# Redesigning a nanobody against a Roseibium antitoxin

The target was the Xre family antitoxin component of a Roseibium toxin-antitoxin system.

Target sequence: MNFSDLEELWDTLTEARTRTRPEREQQILDKVEKFDSIHLLEDLLEQHFQTTSIKDISETDFDAATTLAWILIRRLRKSESGSVH

Starting nanobody, numbered sequentially along the chain: QVQLVESGGGVVQPGRSLRLSCAASGSTSSILLMGWYRQAPGKQRELVASILTDIGYTNYADSVKGRFTISRDNSKNTMYLQMNSLKPEDTAVYYCYAGLLVKDSSGNYVTDQYWGQGTQVTVSS

Computed backbone of the complex, before any changes:
């Protein structure tokens, strides 16, 4: 991930932290649903946190879980817009 | 295609330390997370530790928290597992893995995993 991508991710995470946990969960779920990709989020959460649901993540792991989710969302966006010609 | 190469396994006495390495090569930009699984004889493979490659957030199995540390070399696609205060119950083959986001032949996104060949860690008196 280049510096510009990291800066955008950090801005996204910073804005999300001003919201309540239920709002952060729903924002992620809404974005992932727009890509029809809830199963991808579930698979990645299982691999990293041994759970399929963002709602079940411990309070101490929640920032890491949301970061993984936003990385997924960004990768999905880039794949759709990766053709620049 | 991603290739993973582990090193650093061995035989040690309880209470000692080992450091495992995993070097990733190939199409590494598709990797979202890396980590270590282990498998003891007669048991299922279990997650030991994982790391989000872009940001460096870590996760650990409860049985290794406080004793093991996963890290990544920023200059290379190399991941490490520092294993301190080793116990006989840590005896296993340790596998490096990488979790990827890829498209299948129908154009649908799926997750995928690549595995190293494993390195033996034996902790015995």
């Amino acid at each position: 991930m280049n510096f510009s991508d990291l800066e955008e991710l950090w801005d996204t995470l910073t804005e999300a932290r001003t919201r309540t946990r239920p709002e952060r969960e729903q924002q992620i779920l809404d974005k992932v649903e727009k890509f029809d990709s809830i199963h991808l989020l579930e698979d990645l959460l299982e691999q990293h946190f041994q759970t399929t649901s963002i709602k079940d993540i411990s309070e101490t792991d929640f920032d890491a879980a949301t970061t993984l989710a936003w990385i997924l969302i960004r990768r999905l966006r880039k794949s759709e817009s990766g053709s620049v010609h | 295609q991603v290739q993973l190469v582990e090193s650093g396994g061995g035989v040690v006495q309880p209470g000692r330390s080992l450091r495992l390495s995993c070097a990733a090569s190939g199409s590494t930009s598709s990797i979202l997370l890396m980590g270590w699984y282990r498998q003891a004889p007669g048991k299922q493979r279990e997650l030991v530790a994982s790391i989000l490659t872009d940001i460096g957030y870590t996760n650990y199995a409860d049985s290794v928290k406080g004793r093991f540390t996963i890290s990544r070399d920023n200059s290379k696609n190399t991941m490490y597992l520092q294993m301190n205060s080793l116990k006989p119950e840590d005896t296993a083959v340790y596998y490096c893995y990488a979790g990827l986001l890829v498209k299948d032949s129908s154009g649908n996104y799926v997750t995928d995993q690549y595995w190293g060949q494993g390195t033996q860690v034996t902790v015995s008196s």

Every structure and every shift in binding described here was computed, not measured.

## Tyr57Ser and Thr111Ser

Our first candidate shortened two binder residues. Tyr57, in CDR2, had hydrogen-bonded to the target's Arg17 and rested against Ala64 and Thr67. Thr111, in CDR3, had lain against the target's Leu40, Asp43 and Leu44, hydrogen-bonding to Asp43.

The variant was predicted to lose affinity, so the starting design remained the parent, our best so far. No reliable pose emerged. Serine kept a hydroxyl at both sites, but probably offered too little surface.

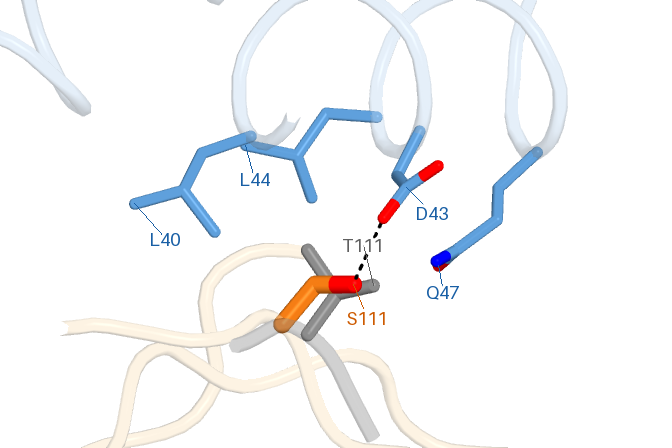
Thr111Ser beside target Leu40, Asp43, Leu44 and Gln47, with the old side chain gray, the new one orange and target residues blue. Each close-up shows one of several predicted models, with close polar atoms joined by dashes; the text goes by what most predictions agree on, which may be fewer bonds.

## Leu32Gln and Asn59Gln

The binder's Leu32, in CDR1, touched the target's Leu44 and Arg75. Asn59, in CDR2, touched the target's His48 and Phe49 and hydrogen-bonded to the His48 backbone.

Making both glutamine was expected to weaken binding, and the parent stayed. The binder could not be placed with confidence. A polar amide may have been a poor substitute for leucine against the target's Leu44.

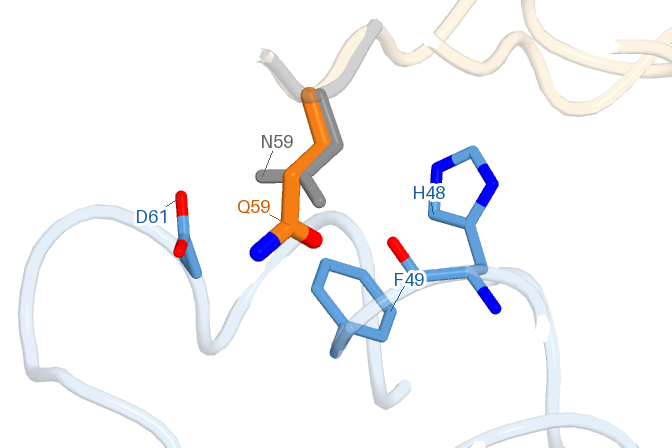
Asn59Gln laid onto the parent's pose, near target His48, Phe49 and Asp61.

## Leu33Ile and Asn59Gln

Here Asn59Gln, at the residue beside the target's His48 and Phe49, came with a different CDR1 change. The binder's Leu33 had leaned on the target's Gln47.

The predicted grip tightened, and this became the parent. Ile33 met the target's Leu44, a natural hydrophobic partner, while the longer Gln59 still touched His48 and reached Asp61 with a hydrogen bond. Neither change could claim sole credit, but the result cast suspicion on Leu32Gln in the previous candidate.

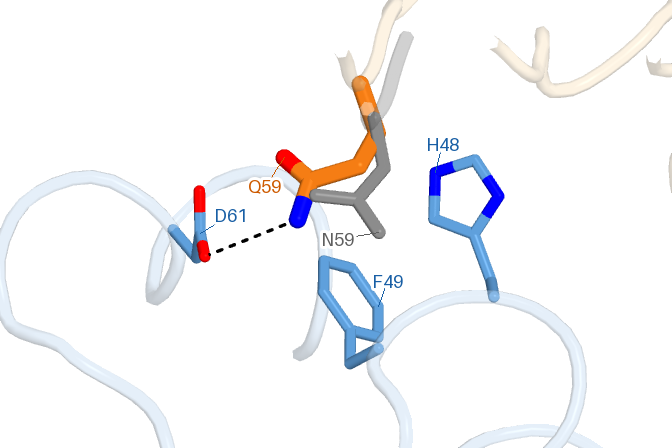
Asn59Gln with target His48, Phe49 and Asp61.

## Tyr97His

The binder's Tyr97, in CDR3, only grazed the target's Gln47 in this parent.

Introducing histidine brought a predicted decline in binding, and we left it behind. His97 just brushed the target's His48. Meanwhile the binder's Ser50, Leu52 and Gln59 lost their hold on His48, and Leu52 met the target's Thr67 and Ile71. That rearrangement may have been the real cost.

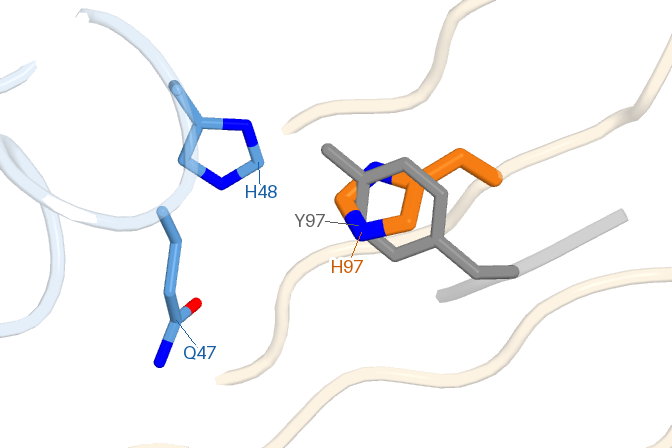
Tyr97His near target Gln47 and His48.

## Ser29Val

In CDR1, the binder's Ser29 made only glancing contact with the target's Arg75.

Valine was computed to be unfavorable for binding, so serine stayed. Val29 was just as distant from Arg75, and the contacts did not explain the loss.

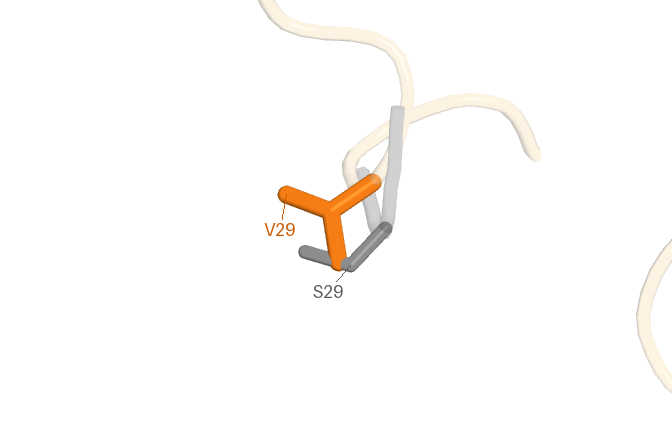
Ser29Val, with no target residue close enough to be drawn.

## Val110Trp

The binder's Val110, in CDR3, lay just within reach of the target's Leu40.

In the modelled complex, tryptophan was an affinity-reducing change, and it was dropped. The big ring made no better contact with Leu40. As with Tyr97His, the binder's Ser50, Leu52 and Gln59 let go of the target's His48, perhaps a sign that disturbing CDR3 could unseat CDR2.

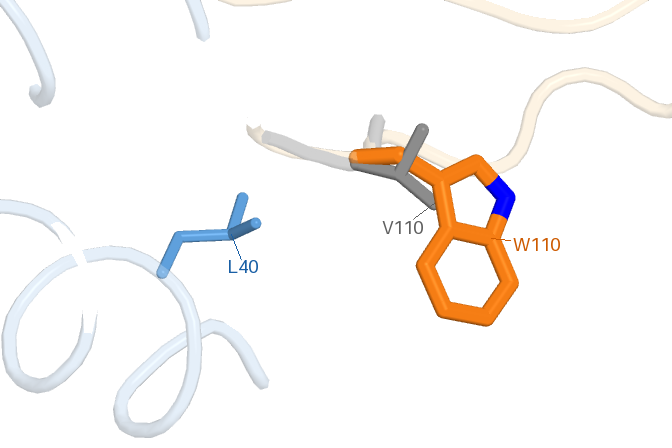
Val110Trp beside target Leu40.

## Ile55Leu and Tyr109Arg

The binder's Ile55, in CDR2, sat against the target's Leu9 and Thr67. Tyr109, in CDR3, covered the target's Arg75, Leu76 and Ser79.

This variant was predicted to lose affinity, leaving the parent in place. Leu55 kept the same partners. Arg109 touched Leu76 and hydrogen-bonded to its backbone and to Ser79, but gave up Arg75. Replacing a ring with a positive charge beside that target arginine was the likelier problem, though it was never tested alone.

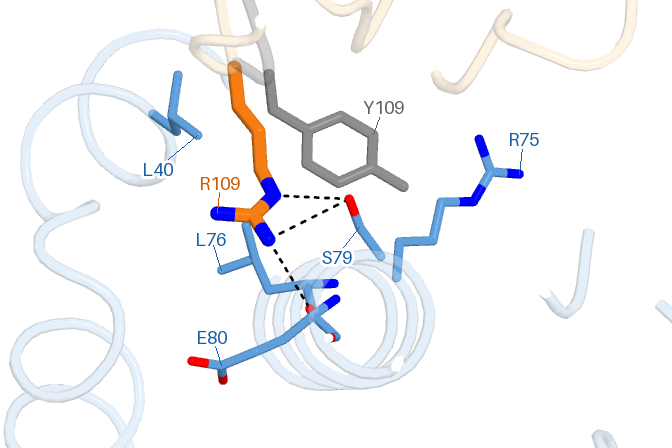
Tyr109Arg among target Leu40, Arg75, Leu76, Ser79 and Glu80.

## Ile51Val and Leu52Arg

These were neighbors in the binder's CDR2. Ile51 scarcely met the target's His48, whereas Leu52 nestled against His48 and Leu68.

Adding the pair was expected to make binding far weaker, and it went no further. There was no trustworthy pose. Arginine probably pushed a long, charged side chain into a spot suited to a hydrophobic one.

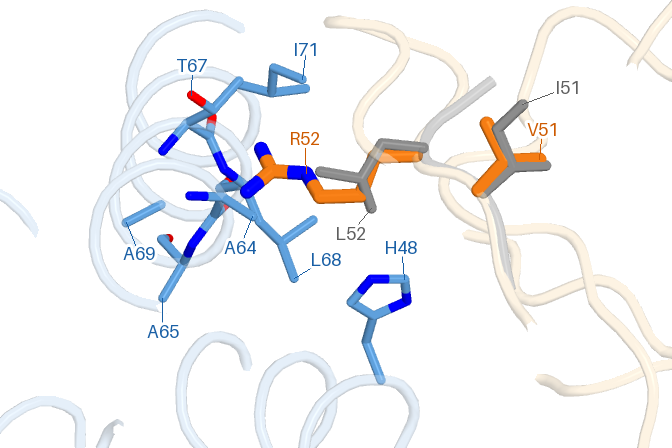
Leu52Arg and Ile51Val laid onto the parent's pose, near target His48, Ala64, Thr67, Leu68 and Ile71.

## Asp54Glu and Tyr109Trp

The binder's Asp54, in CDR2, touched the target's Met1, and Tyr109 still lay over the target's Arg75, Leu76 and Ser79.

With both changes the modelled grip tightened, giving us a new parent. Glu54 kept the negative charge and, being one carbon longer, also reached the target's Ile71. Trp109 kept all of the tyrosine's partners, with a broader ring to lay over them. Either change, or both, could have supplied the gain.

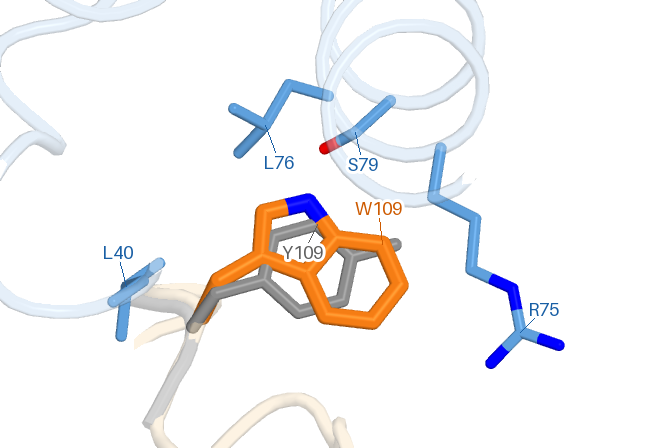
Tyr109Trp with target Leu40, Arg75, Leu76 and Ser79.

## Leu52Phe and Leu101Gly

The binder's Leu52 now contacted the target's His48, Phe49 and Leu68. Leu101, in CDR3, rested on the target's Leu72 and Arg75.

Introducing these changes gave a steep predicted decline in binding, so both leucines stayed. The modelling settled on no convincing pose. Phenylalanine may have crowded its site, while glycine removed a hydrophobic side chain and may have made the loop floppier.

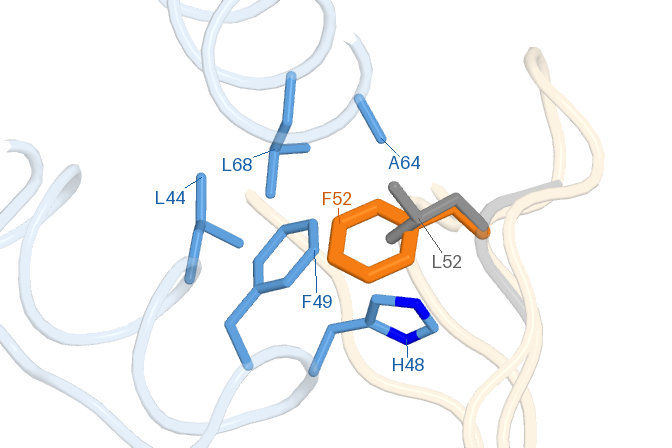
Leu52Phe laid onto the parent's pose, among target Leu44, His48, Phe49, Ala64 and Leu68.

## Ser30Glu and Ile51Tyr

Both binder residues were at the fringe of the interface, Ser30 of CDR1 skimming the target's Arg75 and Ile51 skimming the target's His48.

The pair was computed to be strongly unfavorable and was discarded. Neither new side chain found a stable partner, even with Arg75 near the glutamate. The binder's Glu54 lost the target's Ile71, and Gln59 lost the target's His48 and Asp61. New contacts formed elsewhere, suggesting that the added bulk had shifted the binder.

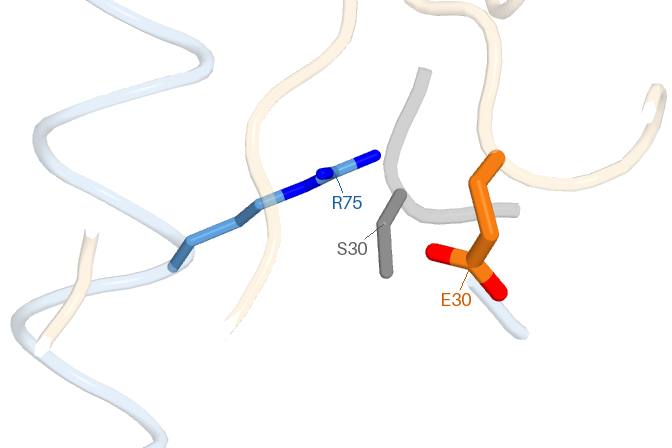
Ser30Glu near target Arg75.

## Ser30His

Next the binder's Ser30, with its faint contact to the target's Arg75, was changed alone.

Histidine was predicted to be a sharply affinity-reducing change, and the parent stood. No dependable pose was found. So slight a contact could hardly explain this, but both replacements here were larger than serine, so the loop may have needed a small residue.

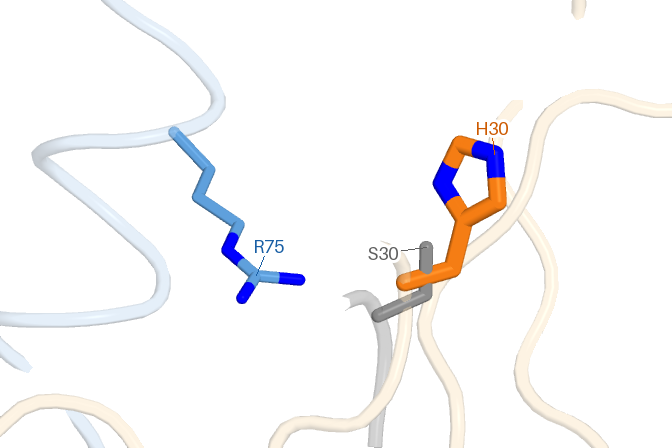
Ser30His near target Arg75.

## Ile51Leu and Leu52Met

This candidate kept both CDR2 positions hydrophobic. The binder's Ile51 had been marginal to the target's His48, while Leu52 had engaged His48, Phe49 and Leu68.

The variant was predicted to lose affinity and was set aside. Leu51 remained peripheral. Met52 kept His48 and Leu68 but traded Phe49 for the target's Ala64 and Thr67. Flexible methionine perhaps filled the site less snugly than branched leucine, although Leu51 may have shared the blame.

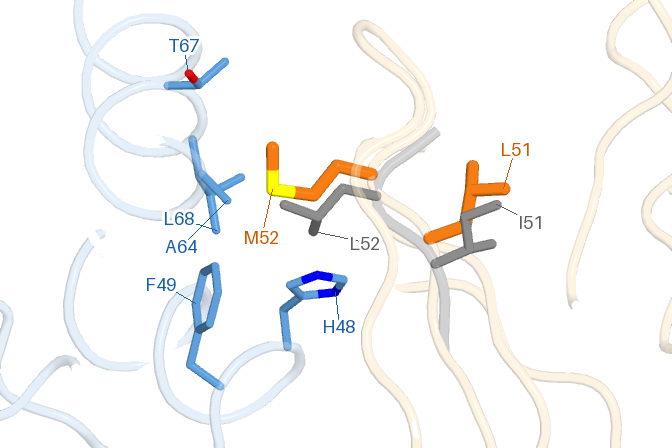
Leu52Met and Ile51Leu with target His48, Phe49, Ala64, Thr67 and Leu68.

## Ser50Leu and Leu52Asn

The binder's Ser50, in CDR2, hydrogen-bonded to the target's His48, and Leu52 pressed against that same histidine, along with Phe49 and Leu68.

Adding these changes was expected to weaken binding greatly, and neither was kept. The binder's position became uncertain. The likely trouble was reversed chemistry: a greasy side chain replaced a hydrogen-bonding one, and a polar amide faced hydrophobic neighbors.

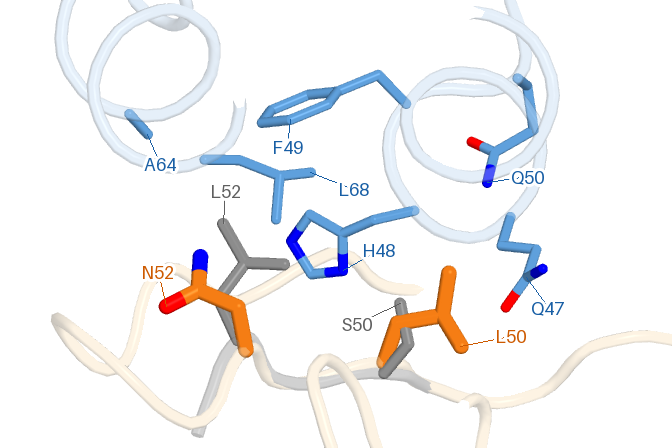
Leu52Asn and Ser50Leu laid onto the parent's pose, near target Gln47, His48, Phe49 and Leu68.

## Thr111Ile

The binder's Thr111 still touched the target's Leu40, Asp43 and Leu44, with a hydrogen bond to Asp43.

With isoleucine the predicted grip loosened greatly, so threonine stayed. Ile111 touched the same residues but could not make that bond, and the binder's Tyr97 lost its own bond to the target's Gln47. This single change suggested that the hydroxyl mattered, since Asp43 now faced plain hydrocarbon.

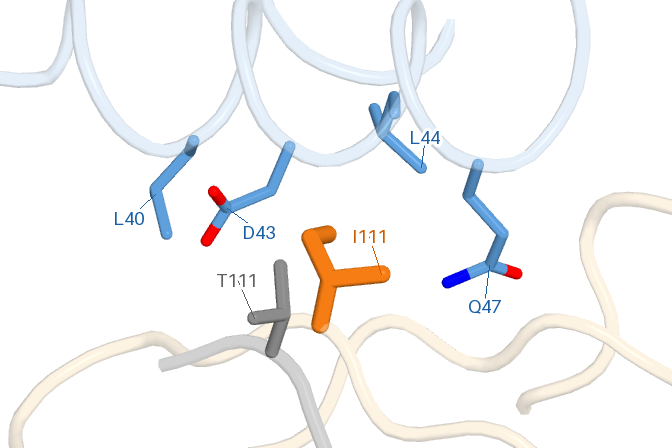
Thr111Ile with target Leu40, Asp43, Leu44 and Gln47.

## Tyr57His

In the current parent, the binder's Tyr57 lay against the target's Phe49, Asp61 and Ala64, hydrogen-bonding to Asp61 and the Thr60 backbone.

Introducing histidine brought a large predicted improvement in binding, and this became the parent. His57 kept the Phe49 and Ala64 contacts and the Asp61 bond, and exchanged Thr60 for hydrogen bonds to the target's His48, one involving backbone. The compact ring, able to donate and accept, apparently bridged His48 and Asp61 while keeping a flat face that serine had lacked.

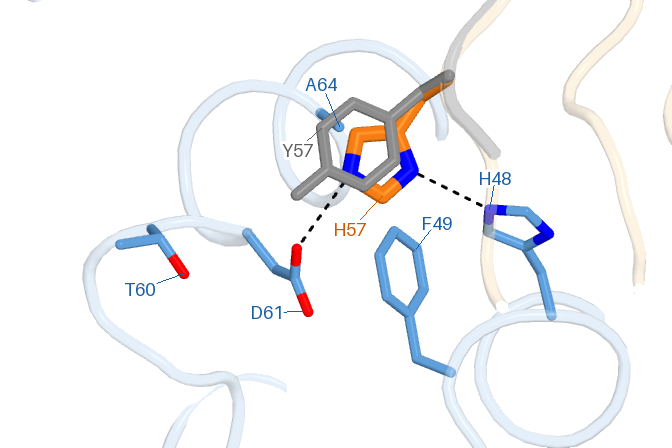
Tyr57His among target His48, Phe49, Thr60, Asp61 and Ala64.

## Glu54Ile and Thr111His

The binder's Glu54 touched the target's Met1 and Ile71 and formed a salt bridge with Arg75. Thr111 held its place by the target's Leu40, Asp43 and Leu44.

The pair was computed to be unfavorable, and the parent was retained. Ile54 kept only Ile71. His111 still touched Asp43 but lost both leucines and hydrogen-bonded to the target's Gln47 instead. Giving up the salt bridge and the Asp43 bond probably outweighed the new contacts.

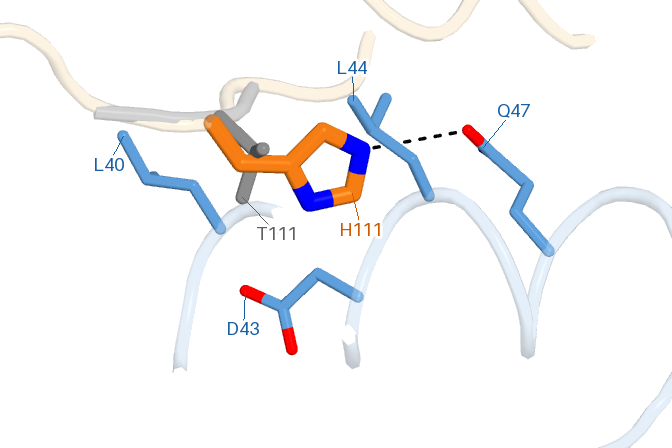
Thr111His with target Leu40, Asp43, Leu44 and Gln47.

## What this target asked of a binder

The best design carried Leu33Ile, Asp54Glu, Tyr57His, Asn59Gln and Tyr109Trp. It was predicted to bind far better than the start, with a confidently modelled interface.

Final sequence: QVQLVESGGGVVQPGRSLRLSCAASGSTSSILIMGWYRQAPGKQRELVASILTEIGHTQYADSVKGRFTISRDNSKNTMYLQMNSLKPEDTAVYYCYAGLLVKDSSGNWVTDQYWGQGTQVTVSS

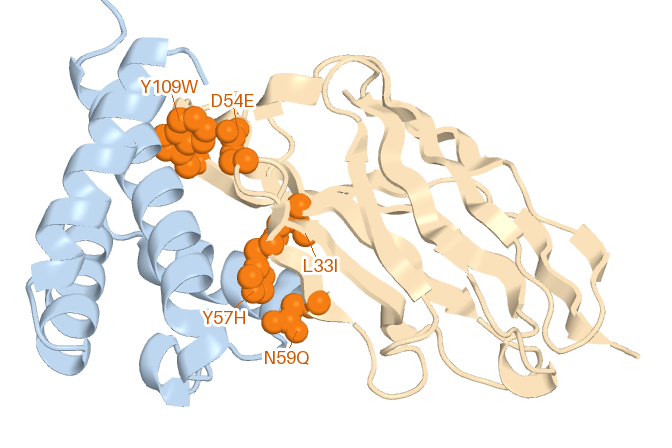
The whole final complex, with the target pale blue, the binder pale orange and the side chains that differ from the start as orange spheres.

The predictions favored a CDR2 gathered around the target's His48, with the binder's Ser50 hydrogen-bonding to it, His57 and Gln59 linking it to the target's Asp61, and Leu52 filling the space by the target's Phe49 and Leu68. Tyr57His was the only gain isolated to one change.

Along the target's helices, they favored aliphatic side chains at binder positions 32 and 33 against Leu44, and at 101 against Leu72. The target's Arg75 suited an acid at binder position 54 and a broad aromatic ring at 109. Binder position 111 did best with threonine, offering a hydroxyl to the target's Asp43 and a methyl group for the neighboring leucines.

The predictions argued against bulk at the binder's fringe positions 29, 30 and 110, against trading Tyr97 for histidine, and against removing the hydroxyl at 111. Every candidate that replaced the binder's Leu52 also fared worse, though each carried a second change.